A binder for the cystatin domain-containing protein of Anopheles has to deal with two kinds of chemistry at once. The site, a set of β-strands bordered by helices and loops, mixes aromatic and aliphatic side chains with charged and polar groups. Shielding the former from water is generally favorable, while shielding the latter carries a cost unless they receive new partners. The binder here is a nanobody, numbered sequentially along its chain rather than by an antibody scheme. All structures and binding effects described are computed, and none has been measured.

The target sequence: MAEEQQKEELCGGVQAEDDLQNPEHDKRITTALATTDGHAGKSYKMHSVTKQVVAGMKYVYIISFESDDSDQKYMISVWERPWLKDPAEAQIITFKEYTPNE

The starting nanobody: QVQLVESGGGLVQPGGSLRLSCAASGITISDNPMGWYRQAPGKQRELVARSVEGLKNIYADSVKGRFTISRDNDKSTVYLQMNSLKPEDTAVYYCNIVVFDYRRGTITESWGQGTQVTVSS

A model of the two together, with the target as the first chain:
């Protein structure tokens, strides 16, 4: 039996996150958007989430904004190390336009 | 291979100014967080400032209003303008880049060798 591949991902492995309804994802995305220069508070659609065990956890979100007429997607990366005392080190965020197959 | 080279450190009197530069090679910096850290003798290294394209800059409370981080993506360089320097700003200042490699599933940090800033009468 090739049971489902649920055994790896100790470190370095990237996993698709199946539960896009997990409210923690919305919290991370909302925090990330609040730090941008113009996207705070926008409504968005979450197209995918991946997570990865690193030193801490890395989350990568692909989103689009519901206010946009274009199909422009954005990538938000969040590196969480919750044991760190400095909040700026405990969560390191990036935000960029996303073009598939780059 | 990512390499970071800091410059601009030196000896300065209290109240003076210095501008640090960090030139990156082997990478395009536009998508990557870049920051300045410092380590004073006998202390842990601490974040001073971070710049991420498209996001608000981050500063340590002890330097807000005195230090400004900026970047020039065309030159692959980040700067730290340090004004109103105090003796407690004396430290080795390090440049840092964090690279999120979604294809490999890794996060890589690279550091420069550091540049000494000494604020003394």
């Amino acid at each position: 039996m090739a049971e489902e591949q649920q055994k790896e991902e100790l470190c370095g492995g990237v996993q698709a996150e199946d539960d896009l309804q997990n409210p923690e994802h919305d919290k991370r995305i909302t925090t990330a958007l609040a730090t941008t220069d113009g996207h705070a508070g926008k409504s968005y659609k979450m197209h995918s989430v991946t997570k990865q065990v690193v030193a801490g956890m890395k989350y990568v979100y692909i989103i689009s904004f519901e206010s946009d007429d274009s199909d422009q997607k954005y990538m938000i990366s969040v590196w969480e190390r919750p044991w760190l005392k400095d909040p700026a080190e405990a969560q390191i965020i990036t935000f960029k336009e996303y073009t598939p197959n780059e | 291979q990512v390499q970071l080279v800091e410059s601009g450190g030196g000896l300065v009197q209290p109240g003076g100014s210095l501008r640090l530069s960090c030139a990156a090679s082997g990478i395009t910096i536009s998508d990557n967080p870049m920051g300045w850290y410092r380590q004073a003798p006998g202390k842990q290294r601490e974040l001073v400032a971070r710049s991420v394209e498209g996001l608000k800059n981050i500063y340590a409370d002890s330097v807000k209003g005195r230090f400004t981080i900026s970047r020039d993506n065309d030159k692959s360089t980040v700067y730290l303008q340090m004004n109103s320097l105090k003796p407690e700003d004396t430290a080795v200042y390090y440049c840092n880049i964090v690279v999120f490699d979604y294809r490999r599933g890794t996060i890589t940090e690279s550091w420069g060798q550091g540049t000494q800033v000494t604020v003394s009468s």

At the outset, the nanobody's CDR3 lies across the target's strands around K58 and W79, while CDR2 reaches the target's T35 to D37 and the strand carrying I92 and T94. Salt bridges join binder R50 to target E89 and binder D31 to target K96. Each variant is built on the running best, initially this design, and compared with it. Substitutions always refer to the nanobody.

R103→M, in CDR3, is predicted to leave binding essentially unchanged. The arginine only grazes target E102, and methionine finds no lasting partner, so in this arrangement there seems little to lose or gain. The starting design remains the running best.

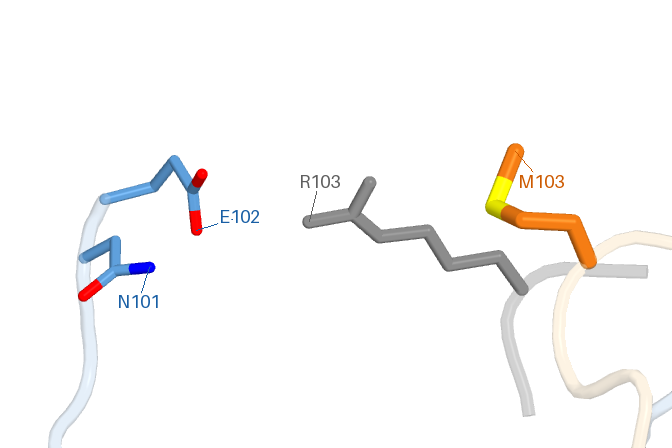
R103→M near target N101 and E102, with the old side chain in gray, the new one in orange and target residues in blue. Here and below, any dashes link polar atoms that lie close in one sampled model; some don't hold up in repeat predictions, and the text doesn't count them.

K56→R + Y102→H is predicted to boost binding. In CDR2, arginine keeps the lysine's main-chain hydrogen bond with target T35 and adds a bond to the backbone of target A34. In CDR3, histidine rests against target M75 as tyrosine did, but also hydrogen-bonds to target K58 and S77. Both plausibly help by satisfying polar groups, though their shares cannot be separated. This variant becomes the running best.

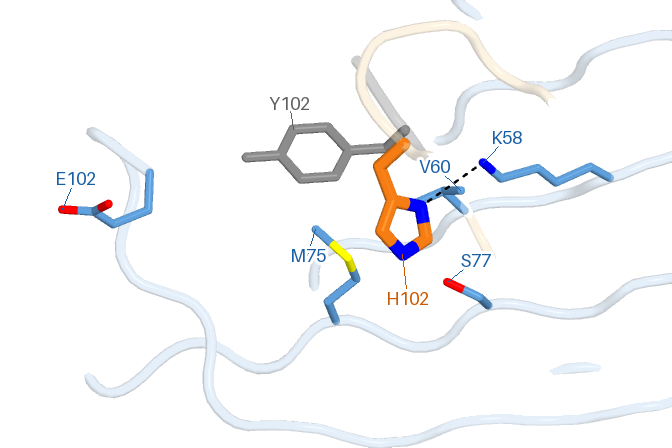
Y102→H among target K58, V60, M75 and S77.

V98→I has no appreciable predicted effect. The larger CDR3 side chain stays on target W79 and reaches target I92, but binder P33 loses its own contact with I92. One nonpolar contact apparently replaces another, and valine stays.

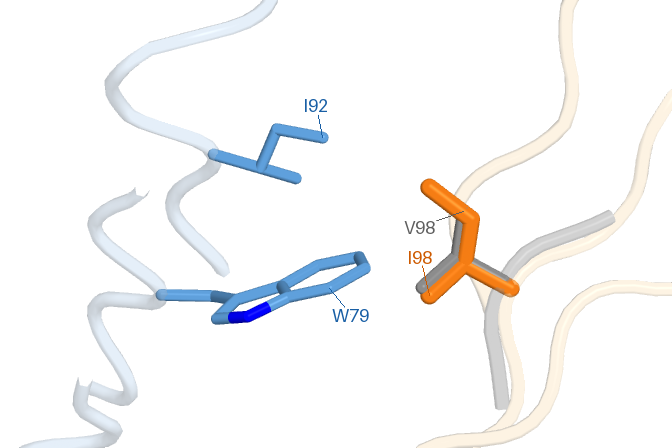
V98→I beside target W79 and I92.

With F100→N + T108→S, predicted binding holds level. The CDR3 phenylalanine covers target K58, S77, W79, I92 and T94, whereas asparagine gives up that packing for hydrogen bonds to K58 and S77. Serine 108 merely brushes target W79, and binder I107 gains contact with target V54. Polar bonding may roughly compensate for the lost ring. Neither substitution is kept.

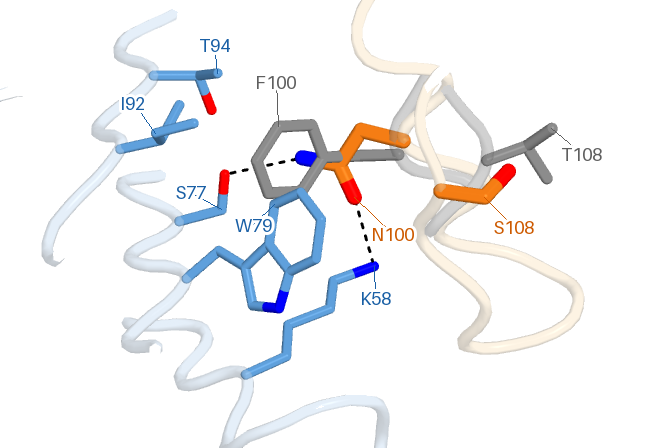
F100→N + T108→S with target K58, S77, W79, I92 and T94.

V52→I + T106→I gives a predicted loss. Either side chain at CDR2 position 52 sits against target T94, and either at CDR3 position 106 lies only loosely by target Q52. These contacts do not explain the result, and the pair is discarded.

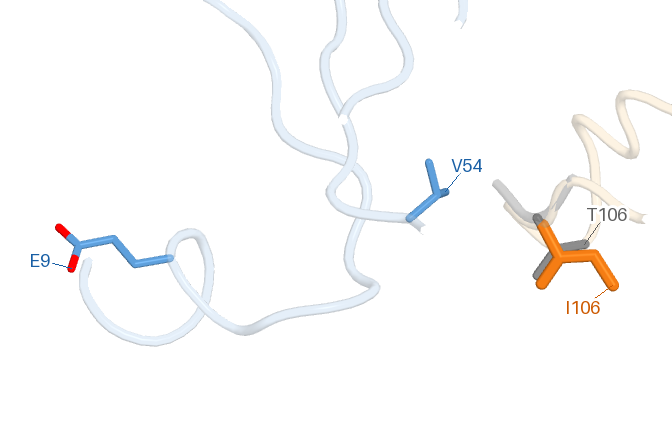
T106→I near target E9 and V54.

R56→H makes little difference to predicted binding. Histidine preserves the main-chain bond with target T35 and trades the bond to target A34 for one to target D37. This edge of the site seems to accept more than one hydrogen-bonding side chain. The running best retains arginine.

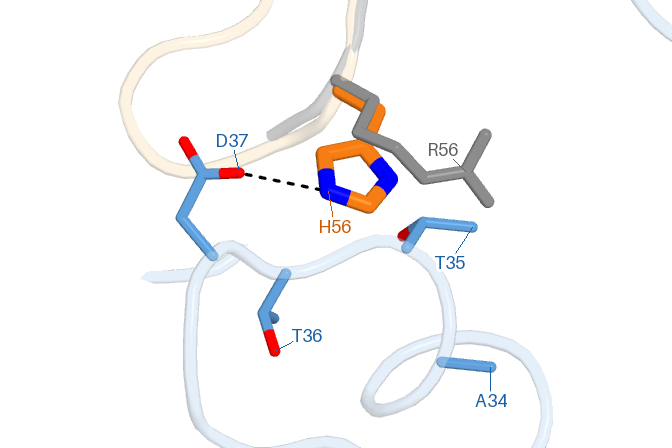
R56→H alongside target A34, T35, T36 and D37.

G105→Y is predicted to diminish binding. The backbone hydrogen bond to target Q52 survives, and the ring adds packing on target V14, so the contacts alone would not suggest a loss. Glycine can adopt backbone angles that other residues find costly, and CDR3 may need that freedom here. Glycine is retained.

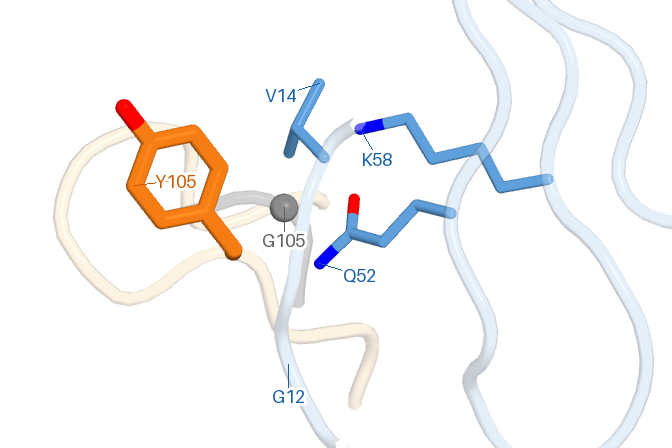
G105→Y with target G12, V14, Q52 and K58.

L55→F + E109→D produces a large predicted loss. In CDR2, phenylalanine keeps the leucine's contacts with target T35, T36 and I93 and extends to T94 and F95. In CDR3, the shorter aspartate no longer packs on target W79 and only skims it and R81. The ring may crowd the junction of helix and strand, the aspartate may fall short, or both. Neither is carried forward.

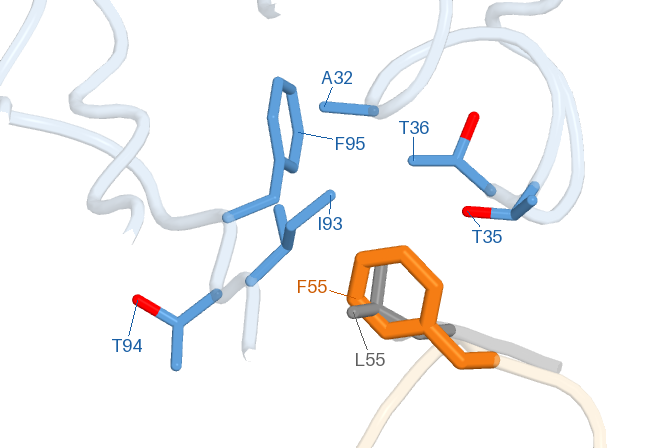
L55→F among target A32, T35, T36, I93, T94 and F95.

G54→S + I58→M, both in CDR2, is neutral in the prediction. Serine loses the glycine's main-chain bond with target D37 and makes only glancing contacts, while methionine takes over the isoleucine's place against target A88. Binder E109 also comes close to the like-charged target E89. These shifts appear to matter little in sum, and the running best stands.

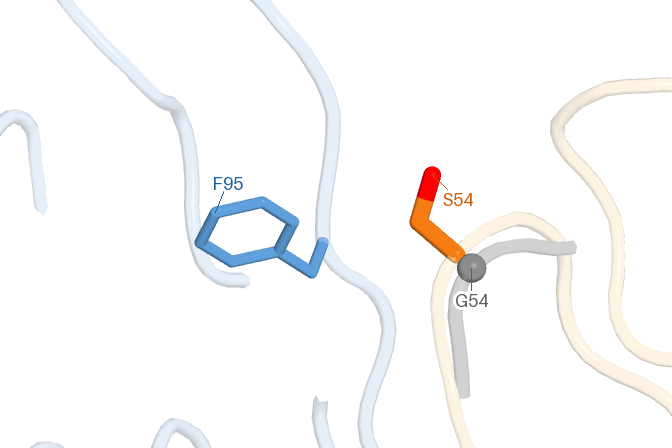
G54→S next to target F95.

F100→N + I107→P brings a predicted gain. Asparagine again exchanges broad packing for hydrogen bonds to target K58 and S77. Proline keeps the isoleucine's contacts with target K58 and W79 and adds V54. The rest of CDR3 adjusts: binder R103 settles on target M75, binder T106 bonds to target Q52, and the backbone of binder G105 switches from Q52 to K58.

Since F100→N gave no predicted benefit alongside T108→S, proline may be shaping the loop to fit, although it is not tested alone. Both substitutions enter the running best.

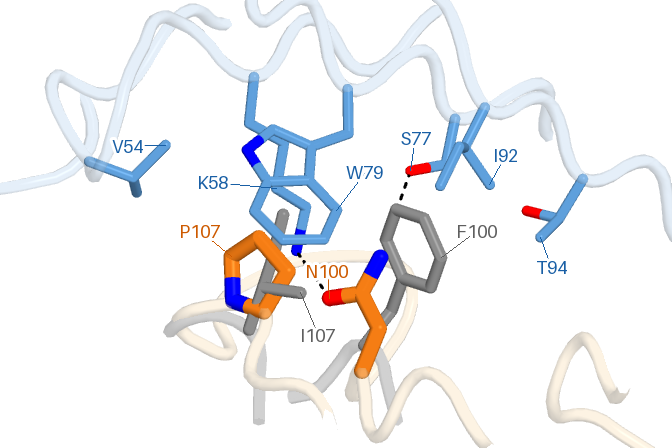
F100→N + I107→P with target V54, K58, S77, W79, I92 and T94.

G54→R is predicted to boost binding. In the running best, glycine makes only fleeting contact with target T36 and D37. Arginine forms the main-chain bond with D37, hydrogen-bonds to the backbone of target F95, and lies along F95 and K96. Its long stem and polar tip seem suited to a strand offering both packing surface and backbone partners. In CDR3, the backbones of D101 and R103 also gain bonds to target K96 and K58, respectively. Arginine is carried forward.

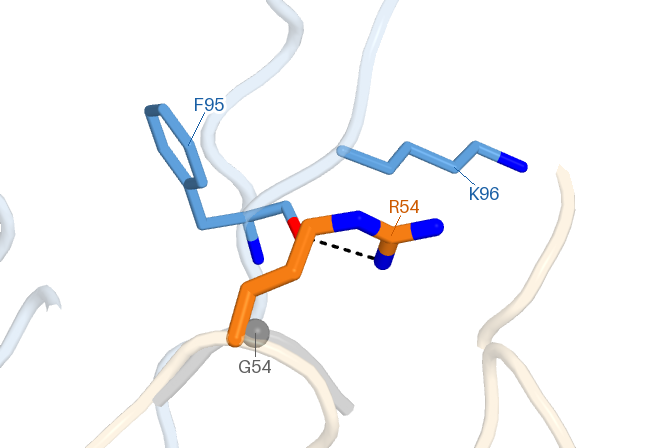
G54→R against target F95 and K96.

V52→I on its own leaves predicted binding about the same. Isoleucine still packs only on target T94, while a few contacts elsewhere lapse, including that of binder R50 with target I92. Valine stays. The result points to T106→I as the likelier cause of the earlier paired loss, though the background has since changed.

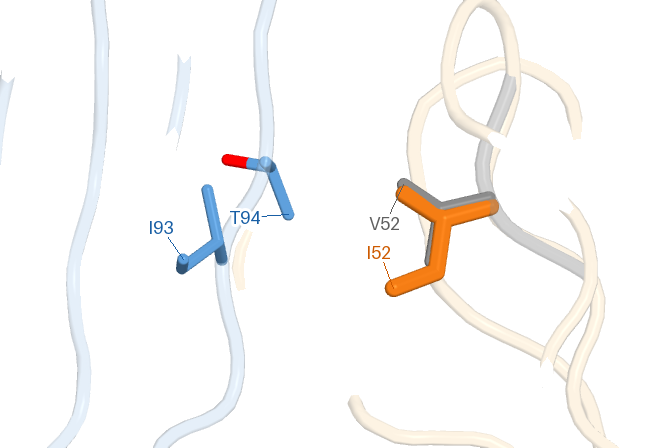
V52→I beside target I93 and T94.

R54→I results in a predicted loss. Isoleucine still touches target F95, but the hydrogen bonds to target D37 and F95 and the packing on K96 disappear, as does the bond from binder D101 to K96. Nonpolar bulk alone appears unable to replace arginine's reach and bonding, so arginine remains.

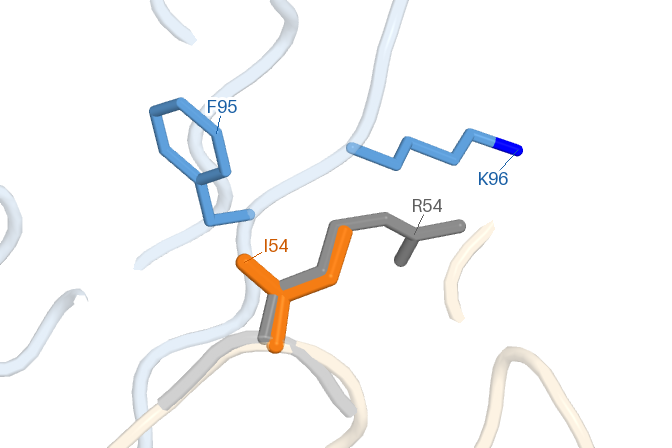
R54→I with target F95 and K96.

R56→S + R103→I is predicted to diminish binding sharply. The nanobody shifts to a different pose, in which serine has lost the bonds to target A34 and T35 and isoleucine has no stable partner. Once almost idle, R103 in the running best now hydrogen-bonds to target S48 and Y98, packs on I62 and M75, and bonds through its backbone to K58. Its earlier tolerance of methionine may therefore no longer apply. Either substitution could be responsible, and both are dropped.

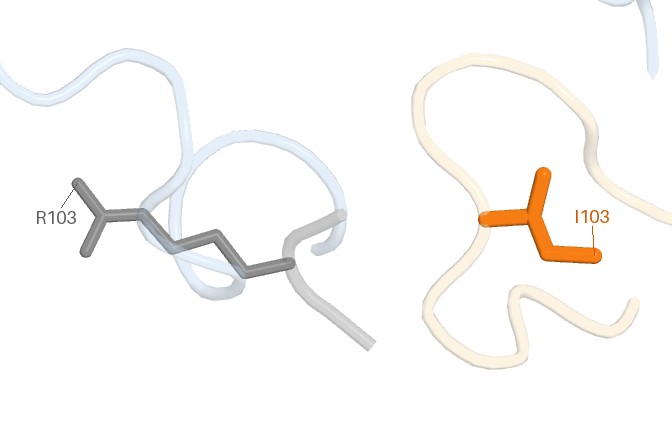
R103→I, with the old binder laid onto the new pose and no target residue close enough to be drawn.

R56→F alone causes a large predicted loss. The pose changes here too, and phenylalanine packs on target T35 without either of the arginine's hydrogen bonds. Histidine was tolerated in an earlier background, so the trouble is probably less the ring itself than its inability to serve as a polar partner. The running best is unchanged.

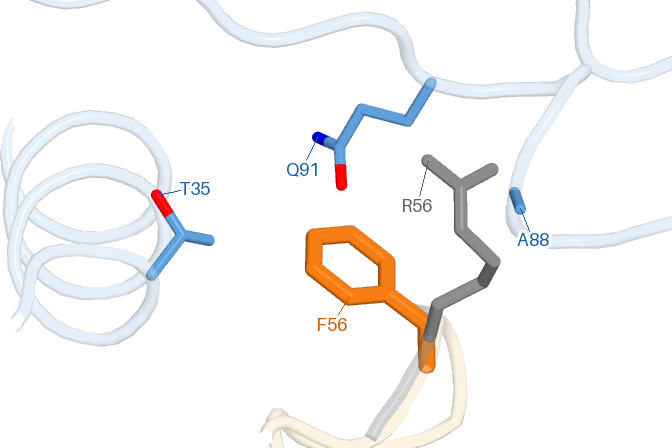
R56→F near target T35, A88 and Q91, with the old binder laid onto the new pose.

For R54→G + N100→F, the prediction is a loss. Glycine gives up the arginine's hold on target D37, F95 and K96. Phenylalanine recovers its broad packing but forfeits the asparagine's bonds to target K58 and S77, and binder R103 loses its bond to target S48. Undoing the favorable G54→R could be enough to explain the outcome, so the role of position 100 remains open. Neither reversion is adopted.

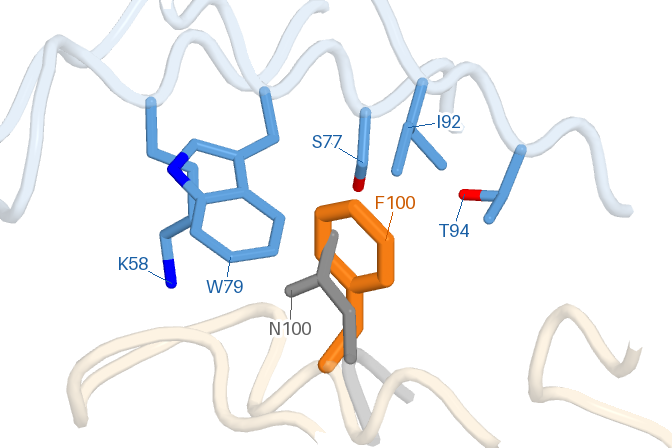
N100→F over target K58, S77, W79, I92 and T94.

E53→D + R103→K leads to a large predicted loss, and no reliable pose emerges from which to read new contacts. Both substitutions conserve charge. The CDR2 glutamate scarcely meets target F95, whereas R103 is extensively engaged, and lysine may be unable to reproduce its bonds to target S48 and Y98. That makes R103→K the more plausible cause, without isolating it. The pair is set aside.

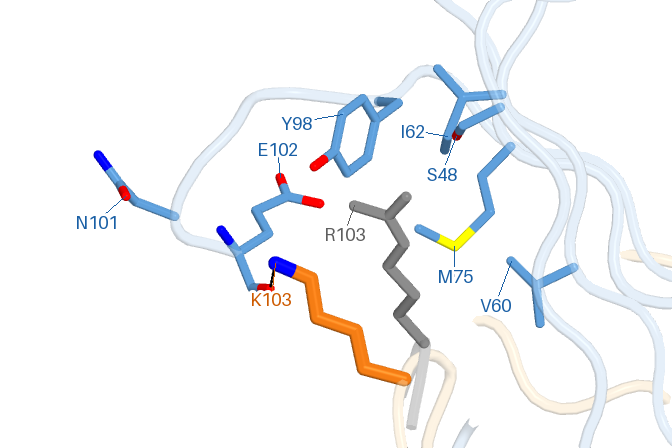
R103→K with target S48, V60, I62, M75, Y98, N101 and E102.

The best design overall carries G54→R + K56→R + F100→N + Y102→H + I107→P. Its interface is modelled with confidence, and it is predicted to bind far better than the starting nanobody.

Its sequence: QVQLVESGGGLVQPGGSLRLSCAASGITISDNPMGWYRQAPGKQRELVARSVERLRNIYADSVKGRFTISRDNDKSTVYLQMNSLKPEDTAVYYCNIVVNDHRRGTPTESWGQGTQVTVSS

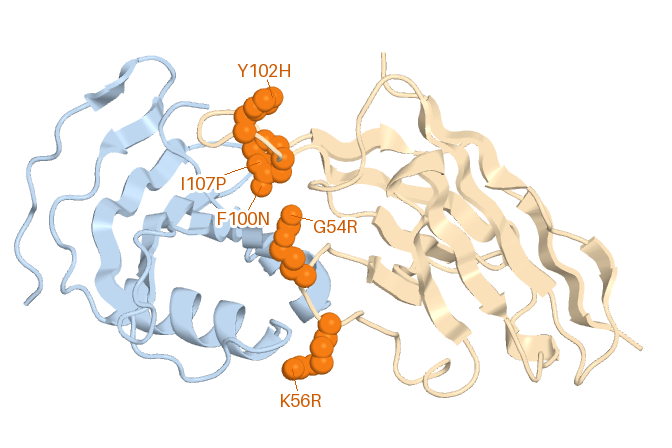
The final complex, with the target in pale blue, the nanobody in pale orange and side chains that differ from the start as orange spheres.

For this target, the predictions favor hydrogen bonding arranged around a modest nonpolar center. In CDR2, they favor arginine at 54, lying along target F95 and K96, and a hydrogen-bonding side chain such as arginine at 56, beside target A34 and T35. In CDR3, the preferred combination has asparagine at 100 and histidine at 102 engaging target K58, proline at 107 against target V54 and W79, and arginine at 103 reaching target S48 and Y98. Binder P33, V52 and V98 cover target I92, T94 and W79, with no predicted benefit from enlarging either valine. The salt bridges from binder R50 to target E89 and binder D31 to target K96 appear in both the starting and final designs, but are untested.

The predictions disfavor nonpolar replacements at binder positions 54 and 56 and a bulky ring in place of G105. With less certainty, because the evidence comes from pairs, they also advise keeping binder L55, R103, T106 and E109. Extra nonpolar contact is a poor guide to predicted binding at this site, and a position that accepts change in one design may become important once its loop has rearranged.